The target is sporulation protein YabP from unclassified Eubacteriales: MVVNEKREAAVKHNISMDNRQRFSASGIVEVISFEESVIIIDTKQGVLVIKGKNLHIDKLNLETSEIELNGQIDSLTYNSNPKRKTKGFIKSLFK

The starting binder is a nanobody, numbered sequentially: DVQLQASGGGSVQAGGSLRLSCVASQNLSLFIAAGWYRQVPGSQRERVALILDEIKLYAGSVEGRFTISRDNAKNSIYLQMNNLKPEDSAVYYCRAYRGPFYWGQGTQVTVSS

Predicted structure:
Amino acid sequence: MVVNEKREAAVKHNISMDNRQRFSASGIVEVISFEESVIIIDTKQGVLVIKGKNLHIDKLNLETSEIELNGQIDSLTYNSNPKRKTKGFIKSLFK
Amino acid sequence: DVQLQASGGGSVQAGGSLRLSCVASQNLSLFIAAGWYRQVPGSQRERVALILDEIKLYAGSVEGRFTISRDNAKNSIYLQMNNLKPEDSAVYYCRAYRGPFYWGQGTQVTVSS
Repeated sequence: MVVNEKREAAVKHNISMDNRQRFSASGIVEVISFEESVIIIDTKQGVLVIKGKNLHIDKLNLETSEIELNGQIDSLTYNSNPKRKTKGFIKSLFK
Repeated sequence: DVQLQASGGGSVQAGGSLRLSCVASQNLSLFIAAGWYRQVPGSQRERVALILDEIKLYAGSVEGRFTISRDNAKNSIYLQMNNLKPEDSAVYYCRAYRGPFYWGQGTQVTVSS
């Protein structure tokens, strides 16, 4: 282990969604914001913005990197590179 | 570590405007999200506005009246508050997220009827 570079545990980011009502995800880092119309989750693969109605978090375990939520889900949108991508967005406009 | 300094509070008549500023001690472009929260005595802090890249989110009670913006060159985020109401009276705090969360000191907003 010490000689082998610690493999950063590849915290897989998986999502599943049943009937646009129940949403589950792994590989989450933190819940940035939560309210009934929008939940914003920091994930290993980018910031995930979930929009909908009557959204609520059923389970959250940051030690296992897991979240479950319910409601009426209208959209799921990733911010592809949240820590540096304000500049990346501008670059794409100039290409 | 990271310090956030909020300012721009004050007293104003209902229907008036105020602009809050929050200056970060580190480059704001390094943060994933930033926003404004407010608190009245005896209550928990509530989210007023959040900016993440070009996405802006507002509490329903302030939508259409408040605007969040950021200026990376000035290392600042702003909250423009128009058509203020007595229920907007609170201590306003800025917050930033870069993995850990960082909070600024509050600035008092008082709206007279």

All structures and binding effects here are inferred by computation, not observed.

The binder sits against the target's strands. In CDR3, Y97 and F101 pack on target E30 and I32, Y97 also packs on and hydrogen-bonds to target D42, and R95 hydrogen-bonds to target I32's backbone. In CDR2, L52 rests on target V47, L57 covers target V38 and I40, and D53 hydrogen-bonds to target N79. Framework R47 forms a salt bridge with target E35 and a hydrogen bond with target S33. Substitutions always refer to the binder.

## Candidate 1

L52F, L57R and R95L replace the contact residues just described, while Y58W changes one with no steady contact. Modeling suggests a large loss of affinity. No reliable pose emerges; putting charge on a hydrophobic patch and removing a hydrogen bond may both hurt.

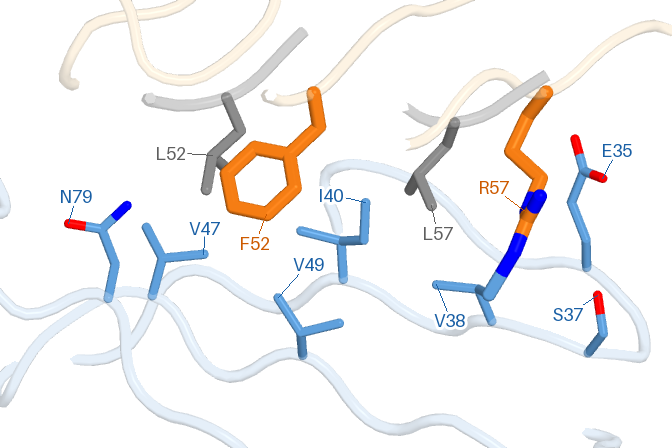
L52F and L57R near target V38, I40 and V47, with old side chains gray, new ones orange and target residues blue. Throughout, dashed lines are the polar contacts of just the one model drawn; only those that persist from model to model count as bonds in the text.

## Candidate 2

A33E and L50P alter residues grazing target I32 and S33/I40, respectively; D53E and F101Y alter the partners of target N79 and E30/I32. Predicted binding falls far below the start. The pose is uncertain, and proline may disrupt the binder's strand.

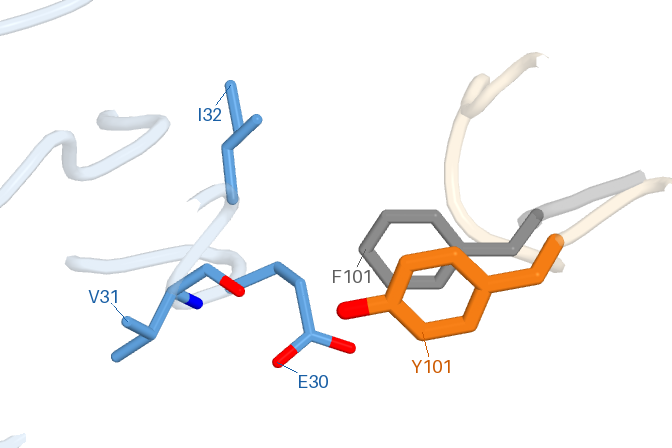
F101Y, overlaid on the earlier pose, near target E30 and I32.

## Candidate 3

L52M and I55P change residues resting on target V47 and brushing V49; Y97F and F101A change the aromatics over target I32. This set is flagged as probably much looser. It finds no convincing placement, perhaps because CDR3 loses both a hydroxyl and a ring.

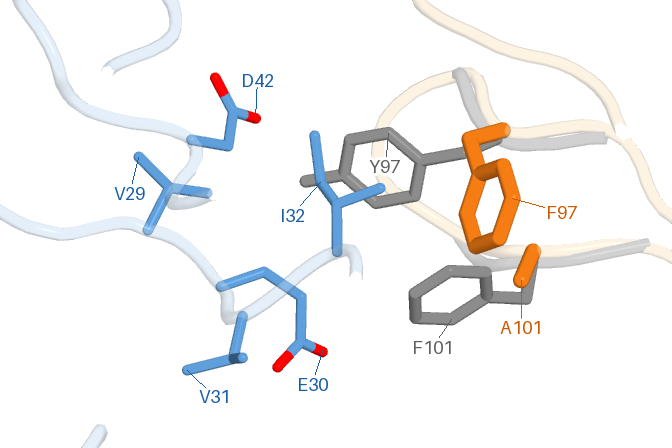
Y97F and F101A, overlaid on the earlier pose, near target E30, I32 and D42.

## Candidate 4

L50I and I55L reshape residues that lightly touch target S33/I40 and V49. The variant is the stronger predicted binder and becomes the current lead. I50 now packs on target I40, as does L52, whose backbone takes over from D53 in hydrogen-bonding to target N79. L55 remains peripheral. A snugger hydrophobic fit plausibly explains the pair's gain.

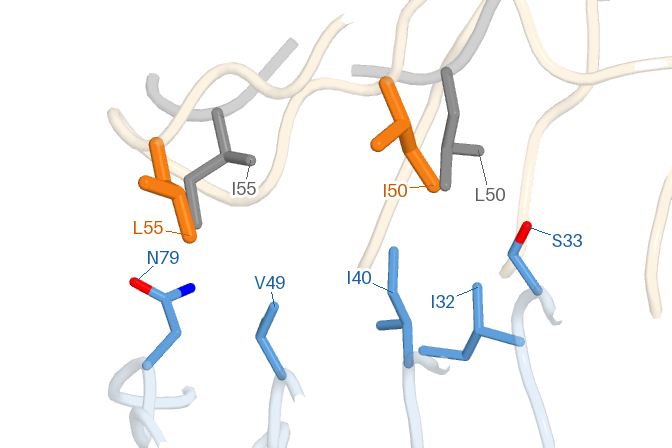
L50I and I55L near target I40, V49 and N79.

## Candidate 5

L55F enlarges a residue grazing target V49 and N79, and F101W enlarges the ring on target E30 and I32. Modeled affinity drops. F55 packs on target V38, I40, V49 and K51, and W101 hydrogen-bonds to target E30, but the pose shifts. L57's packing on target I40 and R95's hydrogen bond disappear, so the bulk may cost more than it adds.

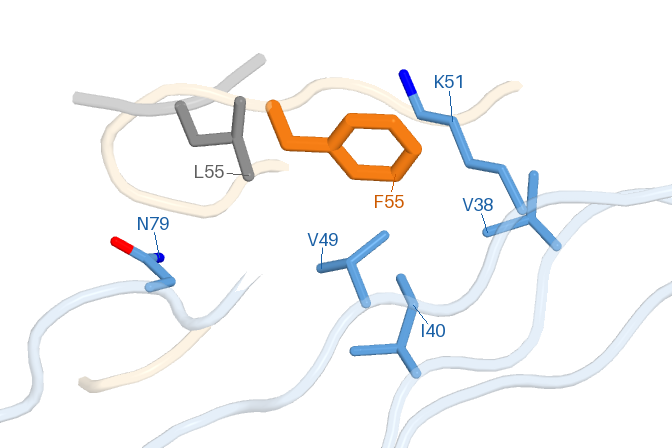
L55F near target V38, I40, V49 and K51.

## Candidate 6

S29A trims a CDR1 residue brushing target K83, and F101L replaces the ring over target E30 and I32. The computed result is a loss against the current lead. L101 only skims target V31 and I32, and L52 trades packing on target I40 for N79. Leucine seems a poor substitute for a flat ring.

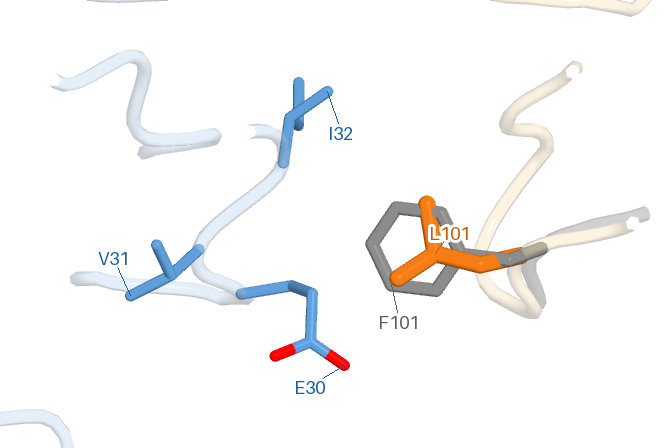
F101L near target E30, V31 and I32.

## Candidate 7

L52Y changes the leucine on target I40 and V47, alongside F101P over target E30 and I32. The prediction is much looser binding. No dependable pose forms; tyrosine may crowd the patch, while proline removes aromatic packing.

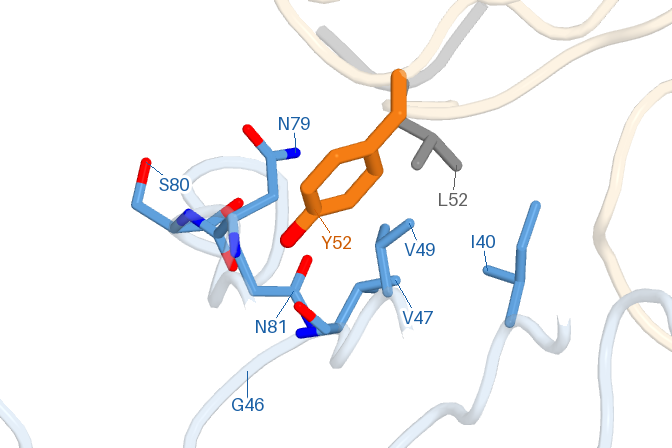
L52Y, overlaid on the earlier pose, near target I40, V47 and N79.

## Candidate 8

S29V, D53Y and L55I alter light contacts with target K83, N79 and V49, while F101I replaces the ring on target I32. This variant is expected to be far weaker than the current lead. Its placement is unresolved, leaving the ring's loss as one suspect.

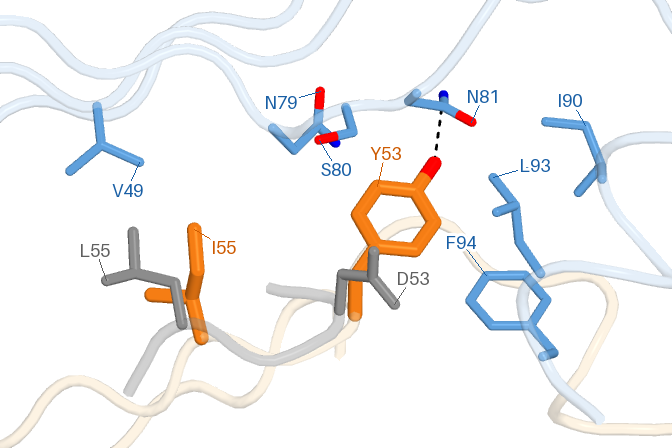
D53Y and L55I near target V49 and N79.

## Candidate 9

A33P changes a residue grazing target I32, and L57S one packed on target I40. Modeling indicates a steep fall in affinity. There is no trustworthy pose; proline may strain the backbone, and serine offers little hydrophobic cover.

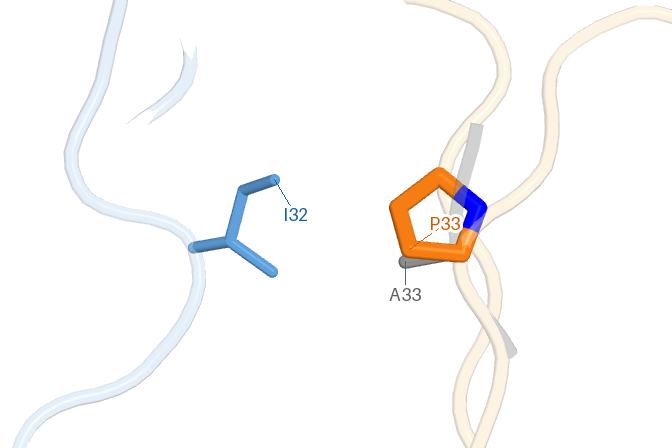
A33P, overlaid on the earlier pose, near target I32.

## Candidate 10

S29E puts an acid near target K83, and Y97N replaces the tyrosine spanning target E30, I32 and D42. Computed binding is far below the current lead. The pose is undetermined, but asparagine probably cannot match tyrosine's reach and packing.

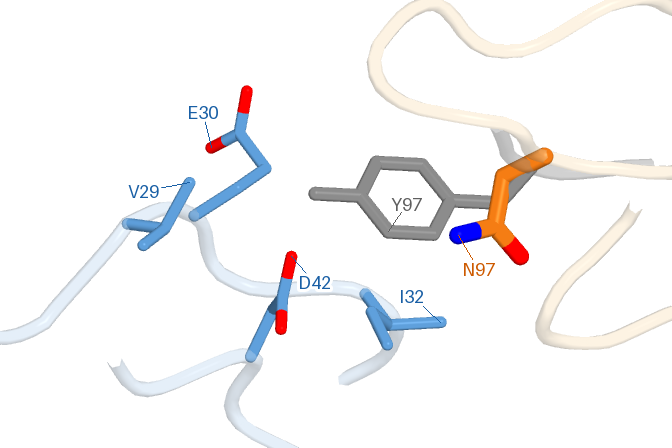
Y97N, overlaid on the earlier pose, near target E30, I32 and D42.

## Candidate 11

L30F changes a noncontacting CDR1 residue, and R95S shortens the arginine bonded to target I32's backbone. The pair is flagged as probably looser. Neither new residue holds a contact. R47 bonds to target S33 and L55 packs on target V49, apparently without making up for the lost arginine.

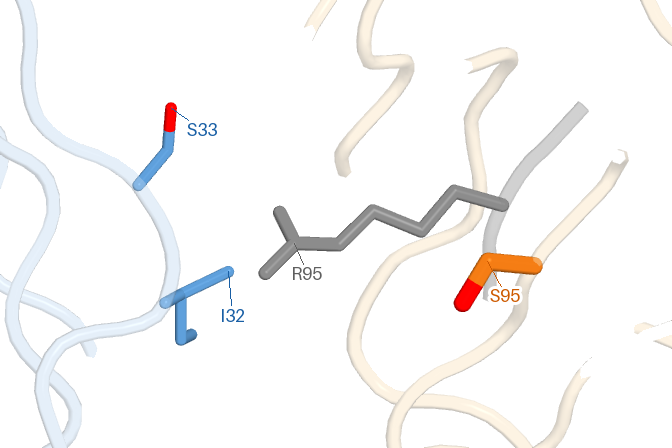
R95S near target I32 and S33.

## Candidate 12

D53Y and L55M replace residues at the fringe of target N79 and V49. The variant is the weaker predicted binder. Y53 packs on target N79 and M55 on target V49, so the contacts do not explain the decline.

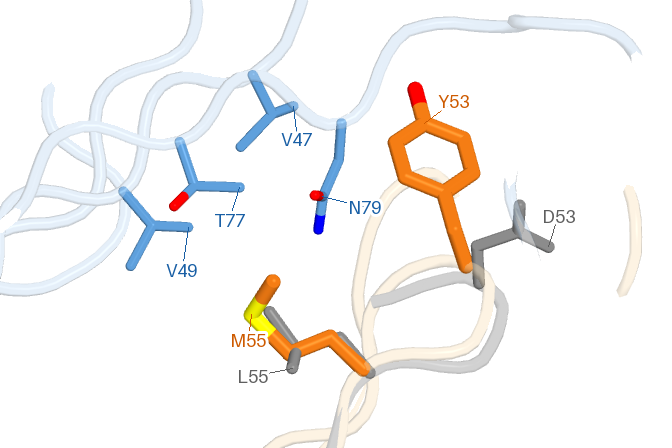
D53Y and L55M near target V49 and N79, with the old binder overlaid on the new pose.

## Candidate 13

S29D changes the residue brushing target K83; L30D, E54D and P100V change residues without steady contacts. Modeling suggests a gain in affinity, and all four enter the current lead. None of the new residues touches the target steadily. Added negative charge might suit the target's lysine- and arginine-rich loop, but no contact confirms this.

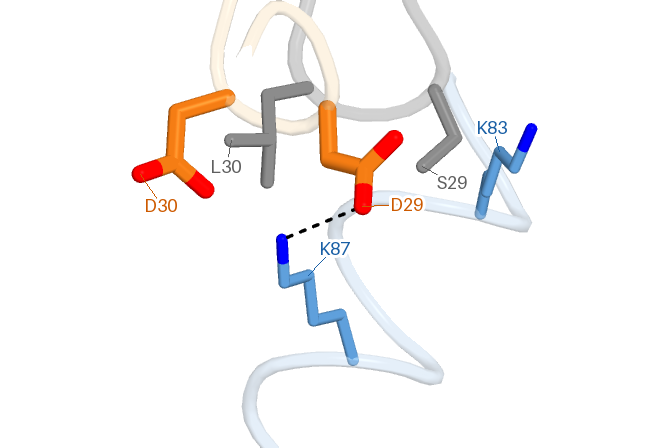
S29D and L30D near target K83 and K87.

## Candidate 14

N27R changes a noncontacting CDR1 residue, and L52M the leucine on target I40 and V47. The computed result is parity, so the current lead stays. M52 packs on target I40 and its backbone bonds to target N79, though packing on V47 is gone. This suggests methionine alone did not sink candidate 3.

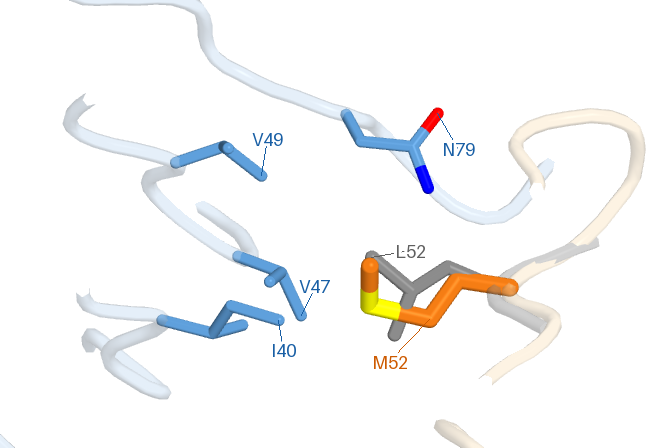
L52M near target I40, V47 and N79.

## Candidate 15

I32V and D53E change binder residues now packed on target R84 and N81, respectively; Y97F and F101S alter the CDR3 aromatics over target I32. Binding is predicted to be much looser. E53 gains a salt bridge to target R84, but V32 leaves that residue, F97 keeps only target I32, and S101 loses contact. The eroded aromatic patch likely outweighs the new charge pair.

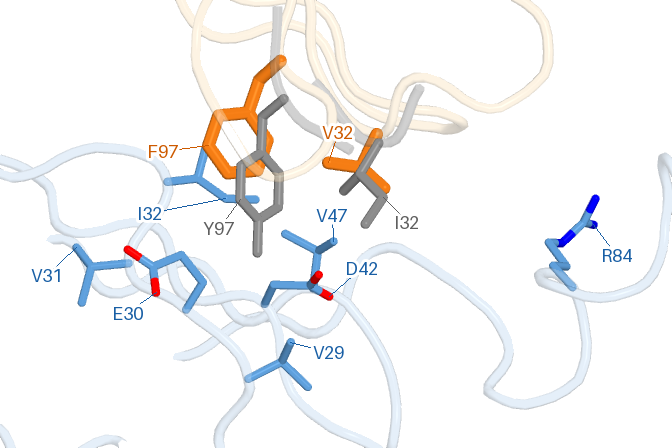
Y97F and I32V near target E30, I32, D42 and R84.

## Candidate 16

N27L changes a residue with no steady partner, and L52W the leucine over target I40 and V47. The modeled variant binds far more weakly. No credible pose appears; as with phenylalanine and tyrosine, a ring at 52 may not fit.

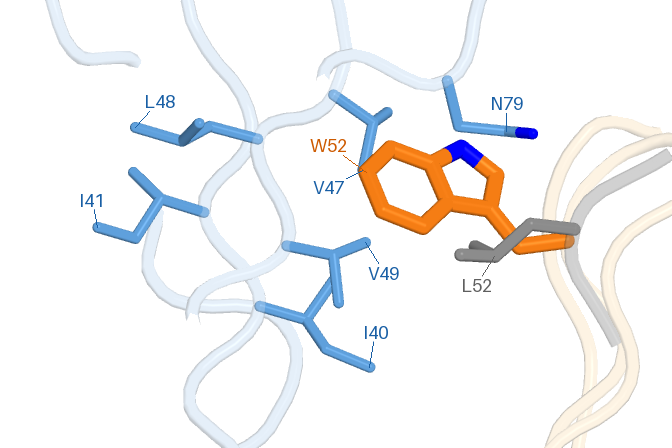
L52W, overlaid on the earlier pose, near target I40, V47 and V49.

## Candidate 17

A34L in CDR1 and K56I in CDR2 replace residues lacking steady target contacts. Modeling points to higher affinity, and this becomes the current lead. Neither gains a contact, and L52 stops packing on target V47. The interface offers no explanation, though the substitutions might steady the binder's loops.

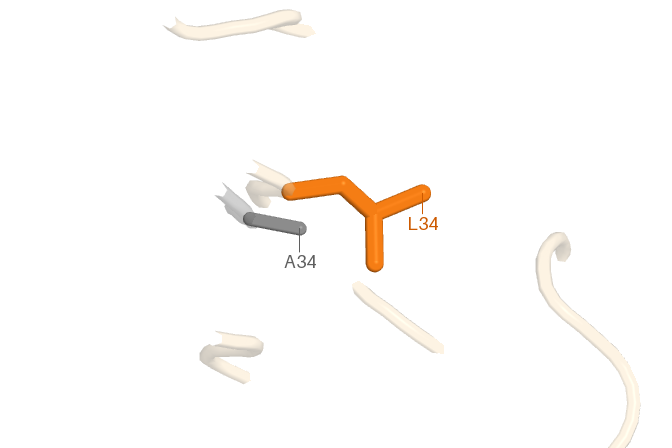
A34L, with no target residue close enough to draw.

## Candidate 18

A33W, D53G and G99E alter residues grazing target I32, N79/S80 and R84, respectively, and F101E replaces the ring on target E30 and I32. Predicted binding drops sharply. The pose cannot be trusted, but glutamate beside target E30 would plausibly be repelled.

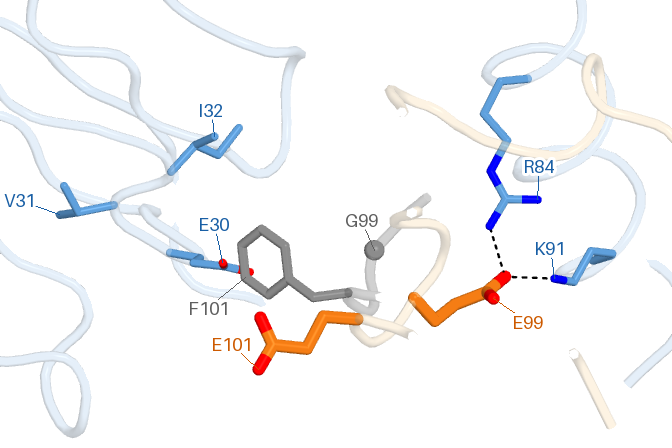
F101E and G99E near target E30, I32 and R84.

## Candidate 19

L57N changes a leucine now skimming target V38, I40, V49 and K51, and G99D a glycine near target R84. The pair is flagged as probably much looser. N57 loses contact and D99 only brushes target K87, although L52 regains target V47. Lost hydrophobic cover or reduced CDR3 flexibility could be responsible.

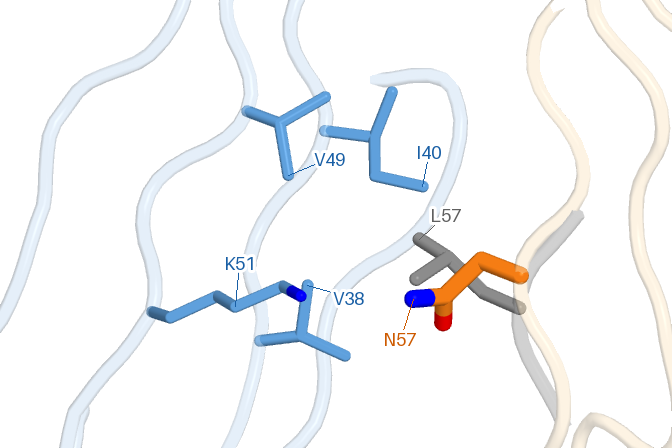
L57N near target V38, I40, V49 and K51.

## The overall lead

Candidate 17 is the best design, carrying S29D, L30D, A34L, L50I, E54D, I55L, K56I and P100V: DVQLQASGGGSVQAGGSLRLSCVASQNLDDFIALGWYRQVPGSQRERVAIILDDLILYAGSVEGRFTISRDNAKNSIYLQMNNLKPEDSAVYYCRAYRGVFYWGQGTQVTVSS

It is predicted to bind far better than the start, with moderate confidence in the modeled interface.

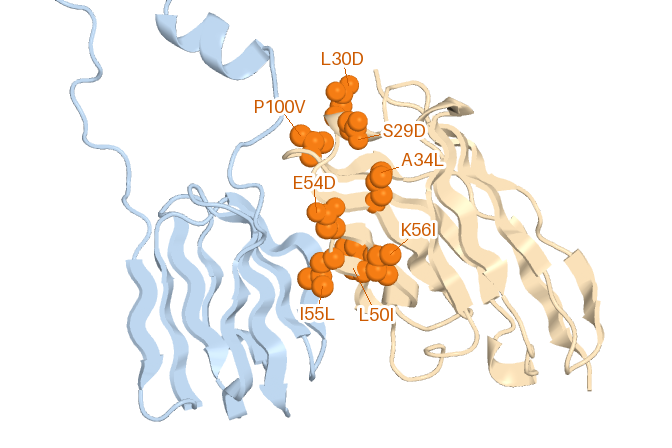
The final complex, with the target pale blue, the binder pale orange and side chains that differ from the start as orange spheres.

## What the target wants

The predictions favor aromatic cover over target E30 and I32, supplied by binder Y97 and F101, with tyrosine's hydroxyl reaching target D42. They also favor a long hydrogen-bond donor, R95, for target I32's backbone. Binder R47 supplies positive charge for target E35, though it is never varied. Around target I40, medium aliphatic side chains fare best: isoleucine at binder 50, leucine or methionine at 52, whose backbone meets target N79, and leucine at 55 and 57. Aspartates at 29 and 30 and aliphatic residues at 34 and 56 accompany predicted gains without steady contacts.

The models argue against rings at 52 and 55, polar residues at 57, new prolines at the interface, acids at 99, and replacing R95, Y97 or F101. Because substitutions always come in groups, these preferences are inferences, and extra contacts alone do not ensure tighter predicted binding.